Designing an antibody against an mRNA interferase

The starting design is an antibody Fv that sits with its heavy-chain (VH) and light-chain (VL) loops around the C-terminal end of its target, an mRNA interferase from an unclassified Bacteroidota bacterium. All structures and changes in binding here are predictions, not measurements. Residues are numbered sequentially along each chain.

Target: MSESAPQPRRGDIWFAQHSPTRGREQRGDRPCLVVSHDLFNTGPADLVVACPMTTTERGVRWHVEITPPEANLDQRGFVMSEAVRSMAKGRFRRRVGAIEAGTMDRVEERLRILLDV

Starting design: VH: QVQLVQSGAEVKKPGSSVKVSCKASGGTLTLSLVSWVRQAPGQGLEWMGWIVANVILINYAQKFQGRVIITADESSNTAYMELNSLKSEDTAVYYCAKRGNLDLYSDTFERGRGMAIWGQGTMVTVSS VL: DIVLTQTPLSLPVSLGDQASISCRSSQSLLDSDGNTYLHWYLQKPGQSPKLLIYKVSNRDSGVPDRFSGSGSGTDFTLKISRVEAEDLGVYFCSQKNKNLRWTFGAGTKLELK

Co-folded model of the target and the binder:
Amino acid sequence: MSESAPQPRRGDIWFAQHSPTRGREQRGDRPCLVVSHDLFNTGPADLVVACPMTTTERGVRWHVEITPPEANLDQRGFVMSEAVRSMAKGRFRRRVGAIEAGTMDRVEERLRILLDV
Amino acid sequence: QVQLVQSGAEVKKPGSSVKVSCKASGGTLTLSLVSWVRQAPGQGLEWMGWIVANVILINYAQKFQGRVIITADESSNTAYMELNSLKSEDTAVYYCAKRGNLDLYSDTFERGRGMAIWGQGTMVTVSS
Amino acid sequence: DIVLTQTPLSLPVSLGDQASISCRSSQSLLDSDGNTYLHWYLQKPGQSPKLLIYKVSNRDSGVPDRFSGSGSGTDFTLKISRVEAEDLGVYFCSQKNKNLRWTFGAGTKLELK
């Protein structure tokens, strides 16, 4: 196996390319939280499921705040649970850090409601 | 408000396949768990599987594992159920169903409210 | 998988009667989040199923208050205080377990004597 290939794991925050959305936001990499189980993450699909993050506080029920120093963040971030989607592992550029289990529980609670699972 | 409209009735031979469509209008299938349920003539309801398209989450009933393929196309707002290797026992009405309206800003938005929205059903007849 | 056993399978009534339908599960339906994902549907002849009661006791929008649901753990009941002609049909209980797999009871046909 290539040691240089990205290996996103559940609970990781990574900078990743979020294309193919059009416009300004697709020009740079943005952070996202990996939420899929590691058996899926290492599987043959070459995909993970992730929630994009934003630095903009909008007061949305589905957003989960992460405050430095958690996950090695430099500034406050918000996990957008309602924007969850599958993403190709090749989009993942740089690992930032990992969130705490309690933070994952808050994201997972929102995902269960949003996805009705 | 959301309506699920299914493709029309089909007559199939044993060993063939059928693909039933389920198109949503008045709302989106994104973030919506869409279930497939069938009912043989004079029989009860039998769950086949569900999909949440935008996260590639799929779950199949064990009875149909290996014969059923559930997919969705977000661009056409349509879910599909394909059943392969048809047998006469597969003669049934096939339904798609989903939870009620998805309003992310509603205080009443919650999980586990059951399937409030059902398609009209698609009769699939398998005869030799 | 969880088995749901409905009794009776056929329930003959006169209009205006009370009706009571039982659903028993093979294992507790109490989820770790404190909810119980047990639902009731009515299917009228020639129609798709319609949701009546969700999570044991909550009526869906537009369902008359003569319908009530109760129960916990493994034992659940749907009651109709005064049966009307529009209530005739087949009633199904359903559940979604922790593995997100659904099962249905076999149904109870509510019909005129």

In CDR-H2, VH Asn54 hydrogen-bonds to the backbone of target Val84 and Ser86. CDR-H3 spans the target loop carrying Trp62 and the helix ending at Leu115, while CDR-L3 meets the target's tail, Asp116 and Val117. Each step mutates the current lead and is compared with it.

What happens when VH L31A, N54G and V55I are made together? The variant ranks far worse, and no reliable pose emerges. VH Asn54 had bonded to the target backbone, with VH Val55 resting on target Val49 and Val84. A flexible glycine may loosen this loop, though the three mutations cannot be judged separately.

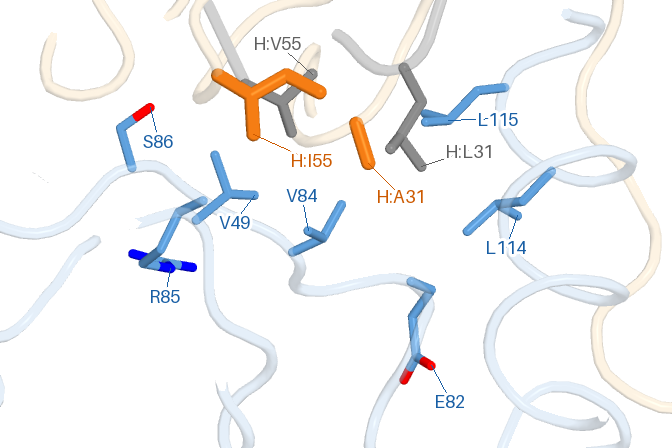
VH V55I and L31A near target Val49, Val84 and Leu115, with old side chains gray, new ones orange and target residues blue. Dashes in these pictures mark polar contacts in a single prediction; only those that persist from model to model count as bonds in the text.

How do VH R99G and L104F fare in CDR-H3? They rank worse, and the complex cannot be placed with confidence. VH Arg99 had bonded to the backbone of target Ile113 and Leu114, which glycine has no side chain to reach. Phenylalanine may also fit poorly where VH Leu104 lay against target Trp62 and Glu82.

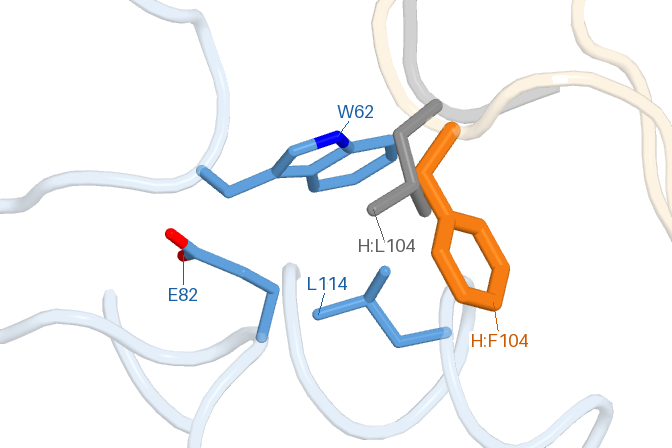
VH L104F beside target Trp62, Glu82 and Leu114.

What about VH I56T, R99K, S106D and R111W? Predicted affinity is lower. VH Thr56 gains a hydrogen bond to target Ser86, but VH Lys99 keeps only arginine's bond to target Leu114. VH Trp111 touches just target Ile113, giving up Arg112, Asp116 and the bond to Val117. These losses around the helix end probably outweigh the gain.

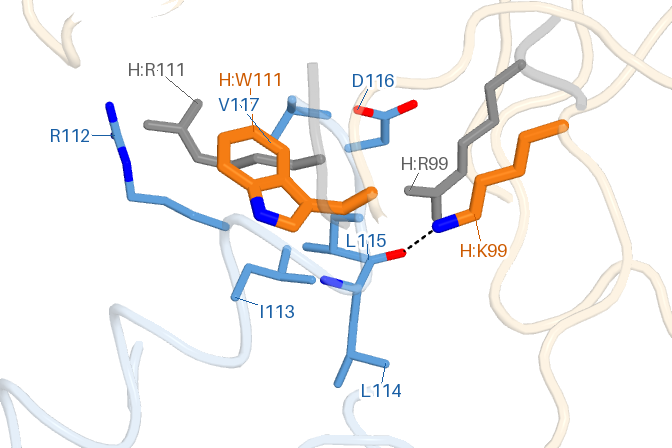
VH R99K and R111W with target residues Arg112 through Val117.

Where do VH L33Y and R111K take the design? The modelled interface improves, and this becomes the current lead. In CDR-H1, VH Tyr33 lies against target Asp116, which leucine only grazed. VH Lys111 lets go of target Arg112 but keeps a positive charge and the bond to the Val117 backbone. Fuller contact with the tail may explain the gain, despite VH Leu104 losing its packing.

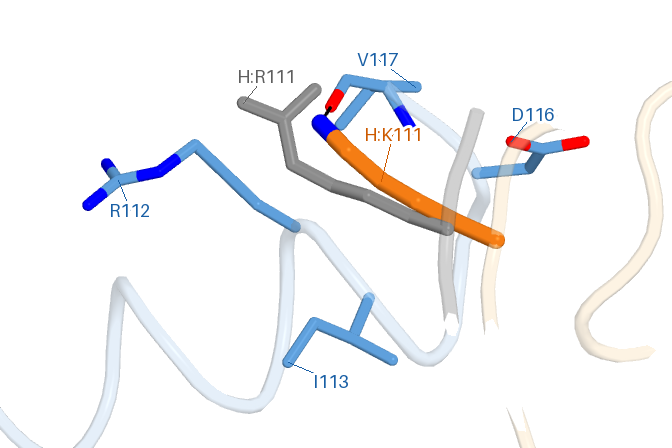
VH R111K with target Arg112, Ile113, Asp116 and Val117.

What follows from VH W50D, L104E and F109M with VL L100F? Predicted affinity is far lower, and the pose is uncertain. VH Phe109 had nestled against target Trp62, Ile113 and Leu114, a hydrophobic patch that methionine may fill less well. The new acids could also be unwelcome near target Glu82 and Asp116.

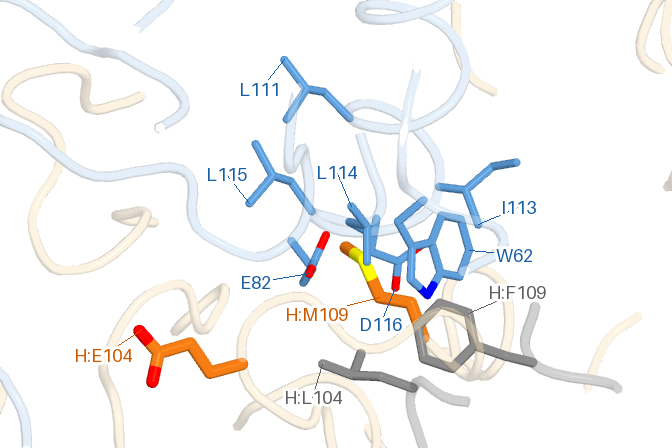
VH F109M and L104E, laid onto the earlier design's pose, near target Trp62, Glu82, Ile113 and Leu114.

How does the lead respond to VH Y33N, V55I and I56L? The variant ranks better and takes over as the current lead. VH Asn33 trades packing for a hydrogen bond to the backbone of target Asp116, and the larger VH Ile55 adds target Arg85 to its contacts. These gains plausibly outweigh VH Leu56 leaving target Ser86 and VL Lys96 losing its salt bridge to target Asp116. V55I also appeared in the first step, so the other mutations there likely mattered more.

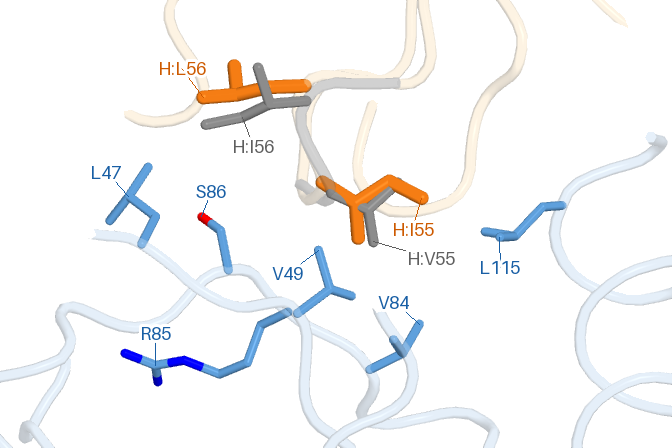
VH V55I and I56L near target Leu47, Val49, Val84, Arg85 and Ser86.

What do VH L31F, I55K and L57V bring? The modelled interface deteriorates. VH Phe31 covers more of the target than leucine did, but VH Lys55 makes no lasting contact, and neighboring VH Asn54 loses its bonds to target Val84 and Ser86. A charge probably suits the nonpolar surface of target Val49 and Val84 poorly.

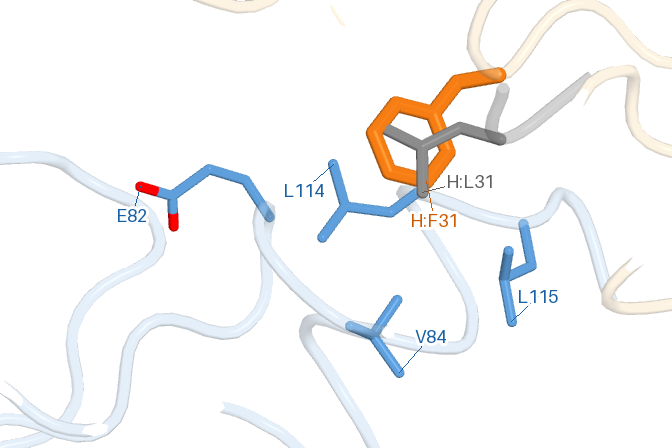
VH L31F against target Glu82, Val84, Leu114 and Leu115.

And VH Y105H with E110F? This pair ranks far worse. VH Tyr105 had rested on target Val60 and Trp62, whereas the smaller histidine only brushes Val60, and VH Phe110 finds no stable partner. VH Phe109 also loses its backbone bond to target Arg61, suggesting that the loop's seating is disturbed.

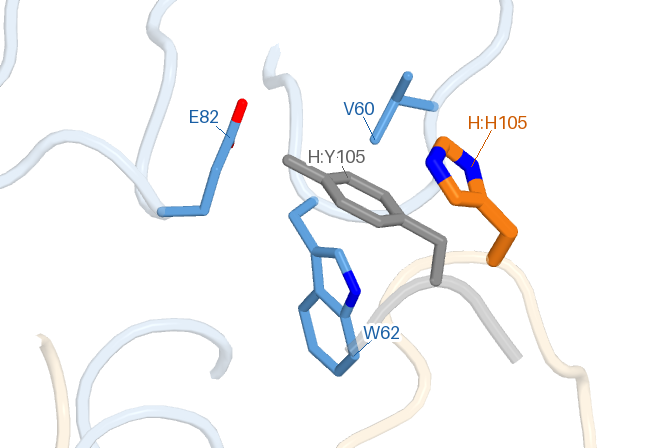
VH Y105H near target Val60, Trp62 and Glu82.

What comes of VH N33E, L56R and R99K? Predicted affinity falls sharply. VH Glu33 replaces a hydrogen bond with a negative charge close to target Asp116, a likely repulsion. VH Lys99 hardly reaches the helix end that arginine bonded to, and VH Arg56 lying against target Ser86 does not appear to compensate.

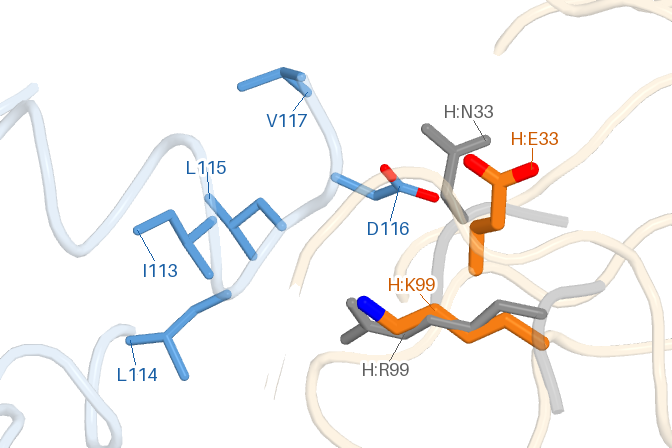
VH R99K and N33E with target residues Ile113 through Val117.

Next come VH L31F, N33Y and G112R with VL L100F, so what changes? The modelled interface deteriorates badly, leaving no dependable pose. VH Gly112 had bonded to target Asp116 through its backbone, and VL Leu100 had touched target Val117. Added bulk may crowd the tail, although tyrosine at VH 33 was accommodated in an earlier lead.

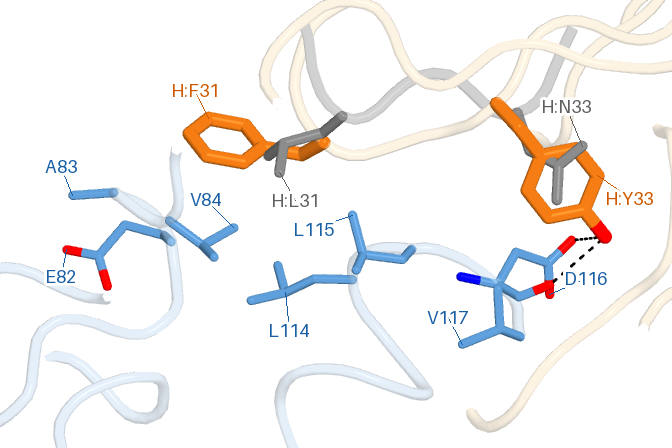
VH L31F and N33Y near target Val84, Leu115 and Asp116.

How do VH R99V and G112L compare with the lead? They rank far worse, with no convincing placement on the target. Valine cannot supply arginine's side-chain bonds to the helix end, and leucine may not fit where glycine approached target Asp116.

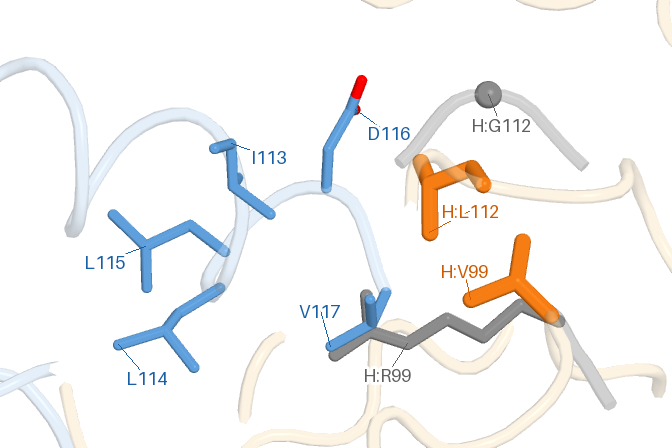
VH R99V and G112L with target residues Ile113 through Val117.

What is the effect of VH N33R, L56I and K111R? Predicted affinity is much lower. Yet VH Arg33 forms a salt bridge with target Asp116 and bonds to the nearby backbone, while the other two mutations restore starting residues and their contacts. VL Lys96 loses its bond to target Asp116, and VH Leu104 and Tyr105 lose some packing, but the contacts do not clearly explain so large a drop.

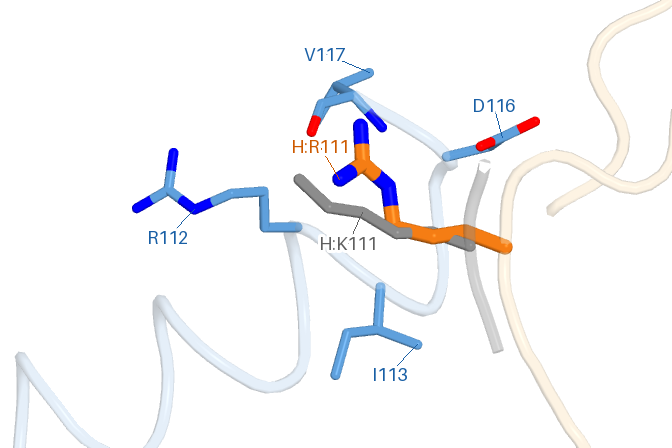
VH K111R with target Arg112, Ile113, Asp116 and Val117.

What happens with VH T30S, N33Q and G100P plus VL D60Y? The modelled interface improves, making this the current lead. VH Gln33, longer than asparagine, bonds to the backbone of both target Leu115 and Asp116. VL Lys96 regains its salt bridge and VH Ile55 reaches target Leu115, though CDR-H3 sheds some packing. The other three mutated residues make no steady contact with the target but could act indirectly, so glutamine cannot take sole credit.

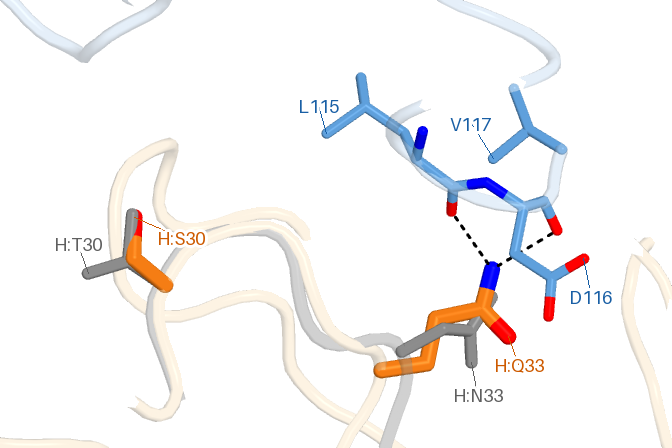
VH N33Q and T30S near target Leu115, Asp116 and Val117.

How do VH L31F, N54P and R99F turn out? The variant ranks far worse and has no trustworthy pose. Proline lacks both the backbone NH and the side-chain amide of VH Asn54, which bonded to target Val84 and Ser86. Phenylalanine cannot reproduce the bond from VH Arg99 to target Leu114. Either loss could contribute.

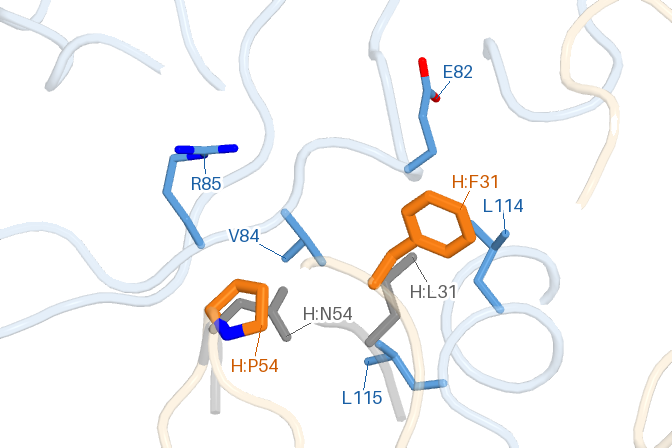
VH N54P and L31F near target Val84, Arg85, Leu114 and Leu115.

The best design overall is the lead from the thirteenth step, which ranks far better than the start and has a confidently predicted interface. It carries VH T30S, L33Q, V55I, I56L, G100P and R111K, with VL D60Y.

Final design: VH: QVQLVQSGAEVKKPGSSVKVSCKASGGTLSLSQVSWVRQAPGQGLEWMGWIVANILLINYAQKFQGRVIITADESSNTAYMELNSLKSEDTAVYYCAKRPNLDLYSDTFEKGRGMAIWGQGTMVTVSS VL: DIVLTQTPLSLPVSLGDQASISCRSSQSLLDSDGNTYLHWYLQKPGQSPKLLIYKVSNRYSGVPDRFSGSGSGTDFTLKISRVEAEDLGVYFCSQKNKNLRWTFGAGTKLELK

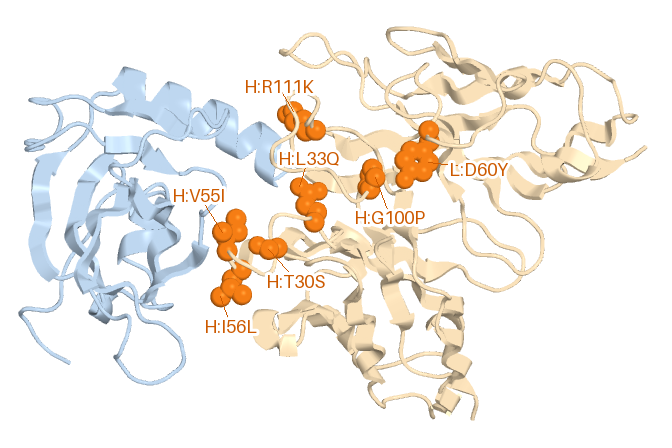
The whole final complex, with the target pale blue, the binder pale orange and side chains that differ from the start as orange spheres.

For this target, the predictions favor surrounding the helix end and tail, Leu114 through Val117, with hydrogen-bond donors: a neutral amide at VH 33, arginine at VH 99 and lysines at VH 111 and VL 96, with glycine kept at VH 112. They favor asparagine at VH 54 along target Val84 and Ser86, and a branched hydrophobe at VH 55 over target Val49. VH Leu104, Tyr105 and Phe109 hold the target's Val60 to Trp62 loop, and VL Leu100 covers target Val117.

The predictions argue against an acid beside target Asp116, a charge at VH 55, bulk at VH 112 and replacing VH Asn54 or Arg99. Since every step combined mutations, these preferences remain inferences, and an added salt bridge is no guarantee of higher predicted affinity.